# Fitting a minibinder to a 7-cyano-7-deazaguanine reductase

The starting design is an 81-residue minibinder that lays two helices across NADPH-dependent 7-cyano-7-deazaguanine reductase from Chlorobium luteolum. All structures and binding outcomes here are computed predictions, not laboratory measurements.

Target: MKQEILEVFDNTYPDRDYTIEIVNPEFTSVCPKTGLPDFGTITVSYIPDKTCIELKSLKYYFLEFRNAGIFYENVTNRILDDLVAVSSPRSMTVRTEWKARGGITETVTVSHNASA

Starting binder: GKGLTPAERADLERELREEQDALVSLQQLLPHLHDYYEFLRKRGREGDEERMARVAAAIRRFKRDLVAIARRIAALKRALQ

Structure prediction before any mutation:
Amino acid sequence: MKQEILEVFDNTYPDRDYTIEIVNPEFTSVCPKTGLPDFGTITVSYIPDKTCIELKSLKYYFLEFRNAGIFYENVTNRILDDLVAVSSPRSMTVRTEWKARGGITETVTVSHNASA
Amino acid sequence: GKGLTPAERADLERELREEQDALVSLQQLLPHLHDYYEFLRKRGREGDEERMARVAAAIRRFKRDLVAIARRIAALKRALQ
């Protein structure tokens, strides 16, 4: 599974809420309709609880999608689910912004909040 | 070239920009894919053979996509002349 490459490390400041924002401007996957590459920018914004996401492993996690034939909406939700599963954040938002094909652009945003 | 309507020319110019952007994006990714392959090779954990195979396949597809995009850019430039 793609999330198996993901690593986390301890949050040493669990007593305050702070936001970590991670931007990958070089995400690519495959359009399931055409077989051609899609290109996007992924922004992950989260408030950690007990752990933080290790960035080198996250870079490799994103690279695992290079040959993934997946719609924009599905990849955005998949990334949220995978990152929530490994890091259990207090909140997380994943936003993807996709380069135009045929003059149309798309942005997808999905969020998770831990139950109170 | 000759005989393109303004709308047809604008469509081709947009396609050319989109293909040129795709080429740059693929060129920037190649070192990262090689770095990931080398990371997996050096780490040597059980199960990494399948990941290495996927990354190698990604590198091969990247090279095929680069060639295809370069050919399409050339064709678009000819159509616009």

Helix 1 runs from the target's loop around Arg101, past its strand residues Phe39 and Thr28, to the target helix bearing Lys59, Tyr60 and Leu63. Helix 2 forms salt bridges with target Glu4, Glu64 and Arg66. Each round makes substitutions in the parent, the best binder so far.

## The target's loop and basic side chains

Round 1. Does p.Ala22Phe + p.Arg54His favour predicted binding or disfavour it?

Result: Neither, it seems, and the parent stays. Binder Phe22 keeps alanine's contact with target Phe39 and also reaches Lys99 and Arg101. Binder His54 trades a salt bridge with target Glu64 for a hydrogen bond to its backbone. Gain and loss may cancel.

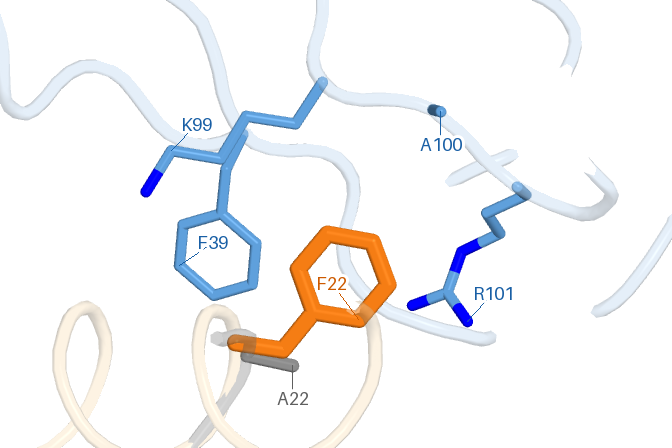
The p.Ala22Phe site, old side chain gray and new orange, with target Phe39, Lys99 and Arg101 in blue. Each close-up shows one of several predicted models, with close polar atoms joined by dashes; the text goes by what most predictions agree on, which may be fewer bonds.

Round 2. How is predicted binding affected by p.Glu18Ser + p.His32Glu?

Result: Negatively, so both are dropped. Binder Glu18 hydrogen-bonds to the backbone of target Gly102 and Gly103, which serine seems too short to reach. Binder Glu32 only grazes target Lys59 and Leu63, where histidine rests against both. Either loss could be responsible.

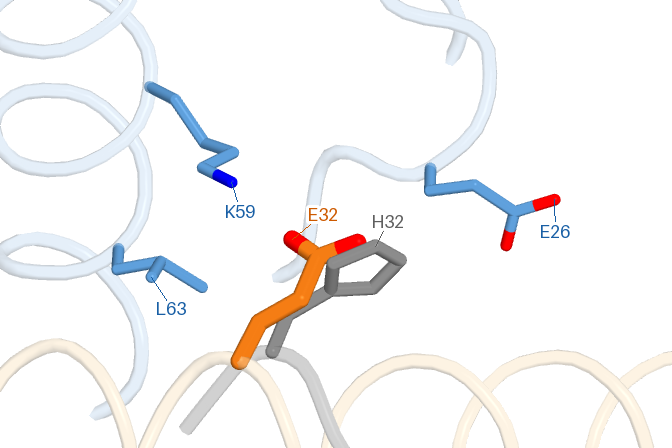
The p.His32Glu site beside target Glu26, Lys59 and Leu63.

Round 3. Is modelled complex formation favoured or disfavoured by p.Glu19Asp + p.His32Asp + p.Arg61Ser?

Result: Slightly favoured, making this the parent. Binder Asp19 preserves a salt bridge to target Arg101, and binder Asp32 gains one to target Lys59. Binder Ser61 hydrogen-bonds to target Arg66, where arginine puts two positive charges close together. Better charge matching is a plausible cause.

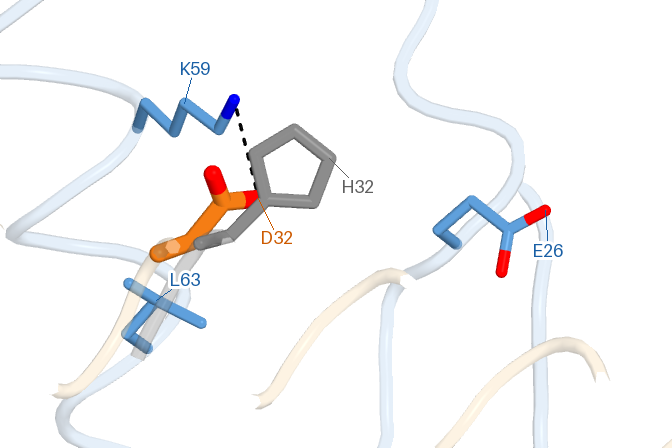
The p.His32Asp site beside target Glu26, Lys59 and Leu63.

Round 4. Would p.Glu18Tyr + p.Asp65Glu hurt the binder's grip?

Result: No, binding is predicted to hold steady, and the parent stays. Binder Tyr18 exchanges a salt bridge with target Arg101 for packing against that residue, Phe39 and Lys99, perhaps an even trade. Binder Glu65 retains the charge pairing with target Arg66.

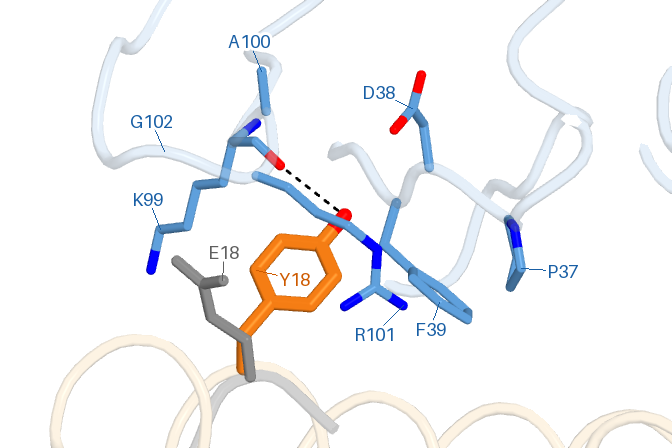
The p.Glu18Tyr site with target Phe39, Lys99 and Arg101.

## Along the target's helices

Round 5. Does p.Leu29Val + p.Tyr36Met + p.Ser61Trp leave affinity intact?

Result: No, predicted affinity drops, and the variant is set aside. The shorter binder Val29 loses target Thr28. Binder Met36 still lies against target Tyr60 but gives up Ile5 and the hydrogen bond to Glu64. Binder Trp61 replaces a hydrogen bond to target Arg66 with packing. All three may contribute.

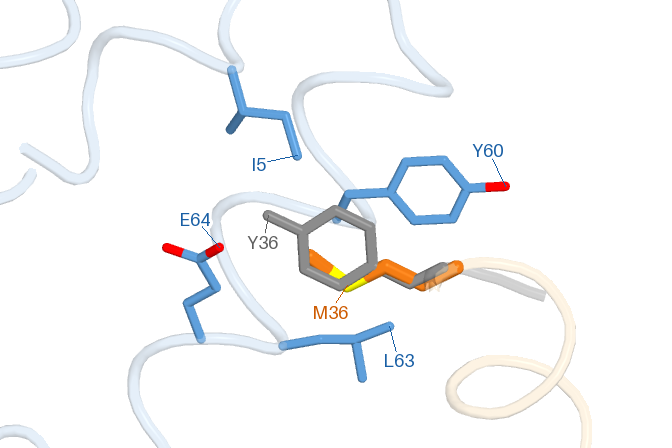
The p.Tyr36Met site among target Ile5, Tyr60, Leu63 and Glu64.

Round 6. If built, would p.Ala22Met + p.Asp32Ala + p.Asp65Tyr beat the parent?

Result: Probably not; they are predicted to be even, so the parent remains. Binder Met22 touches target Phe39, as alanine does. The salt bridges to target Lys59 and Arg66 vanish, while binder Tyr65 finds target Leu36. Those bridges seem dispensable here, unless new contacts compensate.

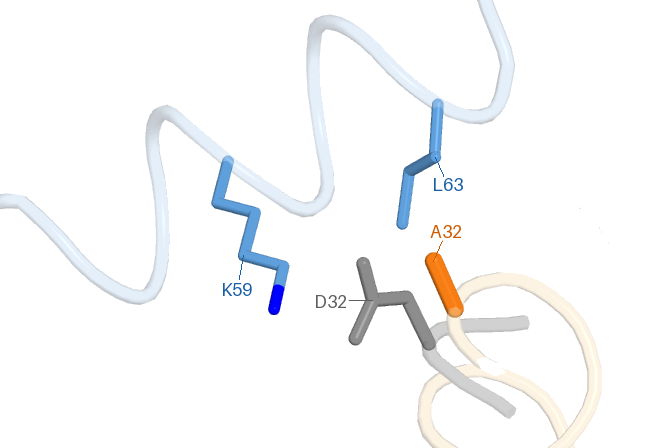
The p.Asp32Ala site with target Lys59 and Leu63.

Round 7. Does p.Arg51Val + p.Ala53Glu + p.Asp65Arg favour or disfavour computed binding?

Result: It strongly disfavours it, and nothing is kept. Binder Val51 cannot replace arginine's salt bridges to target Glu4 and Glu64. Binder Arg65 reverses the charge that pairs with target Arg66 and settles against Val30 instead. Binder position 53 has no lasting contact either way, so the broken charge pairs are the likelier cause.

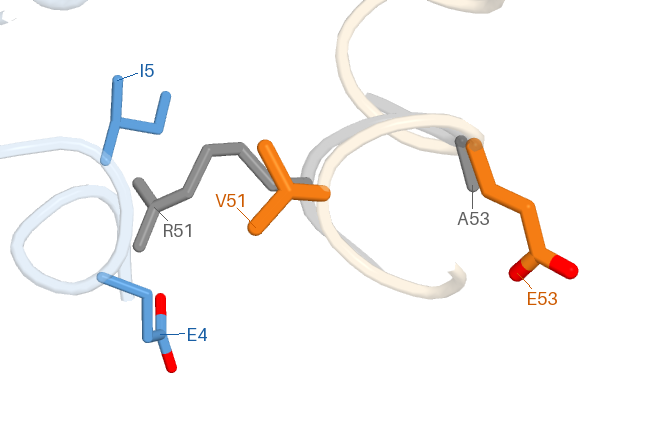
The p.Arg51Val + p.Ala53Glu sites with target Glu4 and Ile5, the old binder overlaid on the new pose.

Round 8. How does modelled binding respond to p.Ser25Tyr + p.Leu33Val + p.Tyr36Val?

Result: Negatively, so the parent stands. Binder Tyr25 adds contact with target Glu26, but binder Val33 hardly reaches target Leu63, and binder Val36 loses target Ile5 and Glu64. Valine is short and a relatively poor helix former, and either trait could matter.

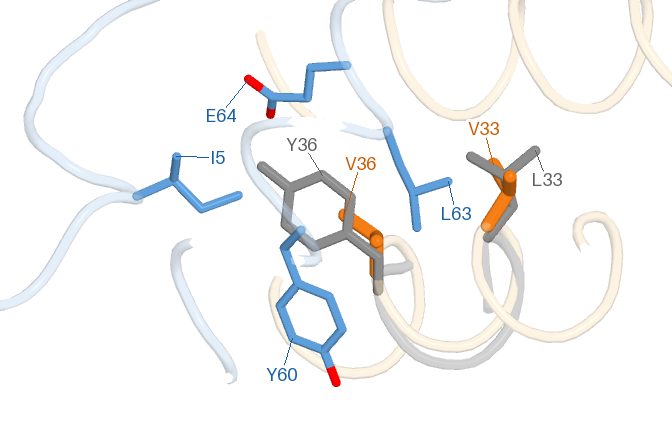
The p.Leu33Val + p.Tyr36Val sites with target Ile5, Tyr60, Leu63 and Glu64.

## Around target Pro37 and Glu26

Round 9. Is complex formation favoured or disfavoured by p.Asp35Glu + p.Ile69Tyr?

Result: Slightly favoured in the prediction, and both carry forward. One carbon longer than aspartate, binder Glu35 forms salt bridges with target Lys56 and Lys59. Binder Tyr69 takes over isoleucine's contact with target Pro37. Aromatic rings often sit well on proline, so either substitution could help.

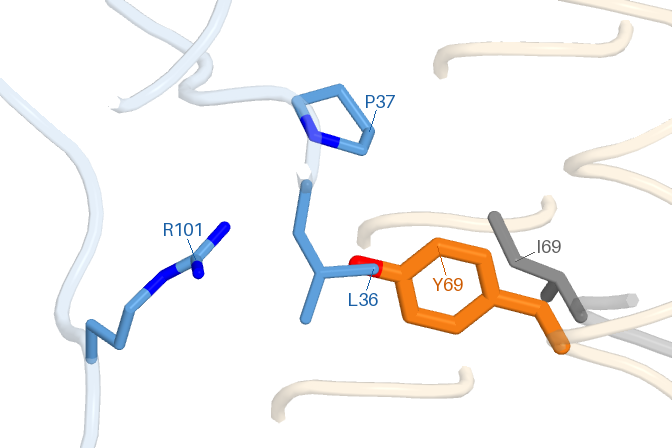
The p.Ile69Tyr site with target Leu36, Pro37 and Arg101.

Round 10. Would p.Gln28Arg + p.Ser61Thr loosen the binder's hold?

Result: No, it is predicted to tighten slightly, giving a new parent. Binder Arg28 forms a salt bridge with target Glu26, which glutamine only brushes. Binder Thr61 loses the hydrogen bond that serine now makes to target Asn67, so the added charge pair is the more plausible benefit.

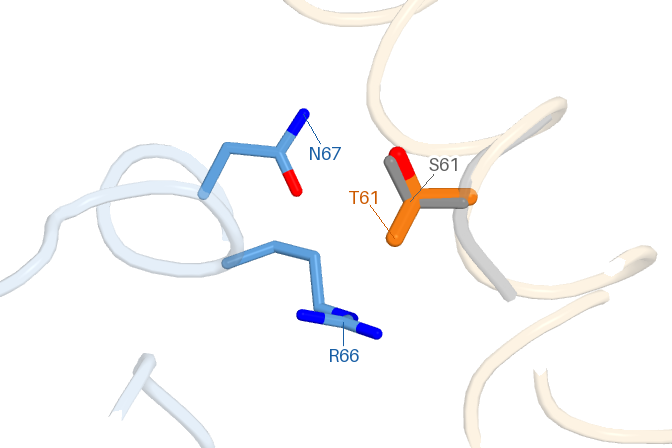
The p.Ser61Thr site beside target Arg66 and Asn67.

Round 11. Does p.Ser25Gln + p.Leu66Met preserve affinity?

Result: No, computed affinity falls, and neither is kept. In this parent, binder Ser25 hydrogen-bonds to target Glu26 and Lys99. Glutamine makes neither bond, perhaps because it is too long for the spacing. Binder position 66 has no stable target contact before or after, so contacts cannot explain any effect it has.

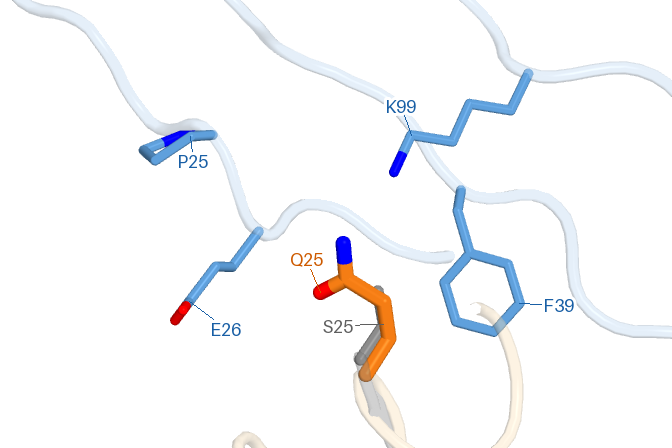
The p.Ser25Gln site with target Glu26, Phe39 and Lys99.

## Between target Thr28 and Arg66

Round 12. Assuming p.Phe62Thr + p.Tyr69Phe were built, would it outdo the parent?

Result: Most likely, by a large predicted margin, and it becomes the parent. Binder Phe62 rests against target Thr28 and Arg66, whereas threonine hydrogen-bonds to that arginine. Binder Phe69 stays on target Pro37, and binder Leu29 gains contact with target Arg66. A small polar neighbour may suit the arginine better than a bulky ring, though neither substitution is tested alone.

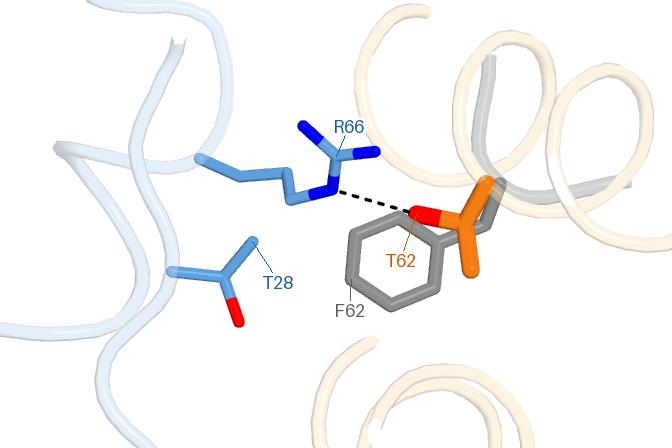
The p.Phe62Thr site with target Thr28 and Arg66.

Round 13. Does p.Leu26Tyr + p.Thr61Lys + p.Asp65Val favour predicted binding or disfavour it?

Result: It disfavours it heavily, so the parent stays. Binder Tyr26 gains packing and a hydrogen bond with target Arg66. However, binder Lys61 brings a positive charge near that arginine just as binder Val65 removes its acidic partner. The parent's hydrogen bond from Thr61 to target Asn67 also goes. Repulsion probably contributes.

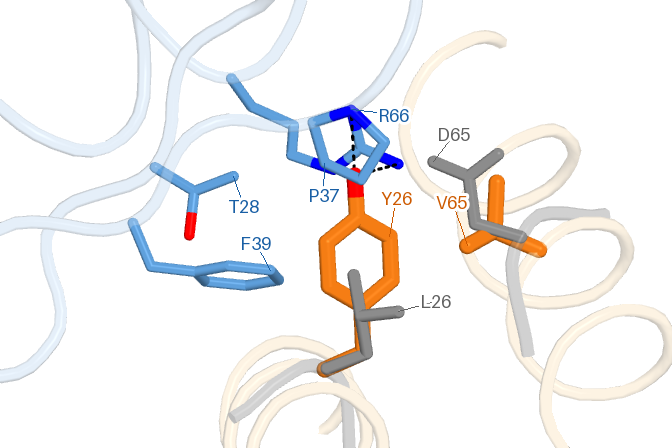
The p.Leu26Tyr + p.Asp65Val sites with target Thr28, Pro37, Phe39 and Arg66.

Round 14. How is computed binding affected by p.Arg14Leu + p.Leu29Tyr + p.Asp65Trp?

Result: Negatively, and all three are discarded. Each adds packing: binder Leu14 on target Gly102, binder Tyr29 on target Leu63, and binder Trp65 on target Val30 and Leu36. The salt bridge to target Arg66 disappears, as does the one from binder Arg51 to target Glu64. The extra bulk may not repay those losses.

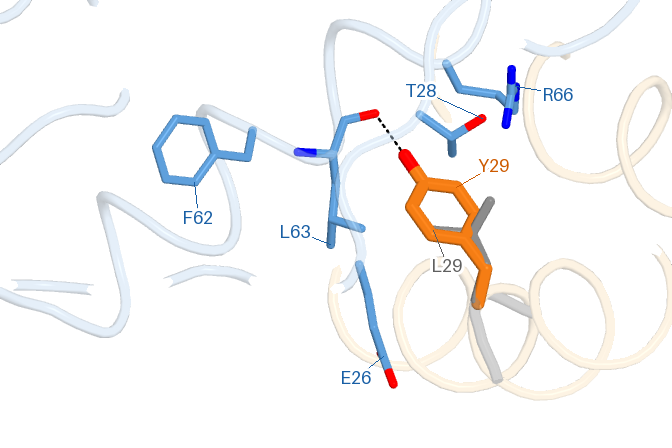
The p.Leu29Tyr site with target Thr28, Leu63 and Arg66.

## The whole interface

The best design comes from round 12 and is predicted to bind far better than the start. It carries p.Glu19Asp + p.Gln28Arg + p.His32Asp + p.Asp35Glu + p.Arg61Thr + p.Phe62Thr + p.Ile69Phe.

Final binder: GKGLTPAERADLERELREDQDALVSLQRLLPDLHEYYEFLRKRGREGDEERMARVAAAIRTTKRDLVAFARRIAALKRALQ

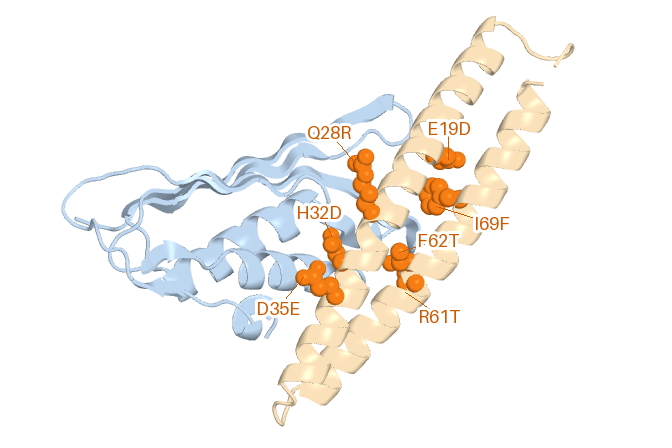
The final complex, target pale blue and binder pale orange, with side chains that differ from the start as orange spheres.

Because substitutions come in groups, the preferences at single positions are inferences. On helix 1, the predictions favour binder Leu29, Leu33 and Tyr36 for packing, a small hydrogen-bonding residue at 25, and enough reach at 18 to meet the target's loop. They also favour matched charges: binder Arg28 for target Glu26, and binder Glu35 for target Lys56 and Lys59. Binder Asp32 fits but appears replaceable.

On helix 2, they favour binder Arg51 facing target Glu4 and Glu64, and phenylalanine at binder position 69 against target Pro37. Around target Arg66 and Asn67, they prefer small hydroxyl side chains at binder positions 61 and 62 and an acid at 65, although one variant tolerates tyrosine there. They argue against shrinking helix 1's packing residues, adding bulk at the expense of polar contacts, and placing positive charge beside target Arg66.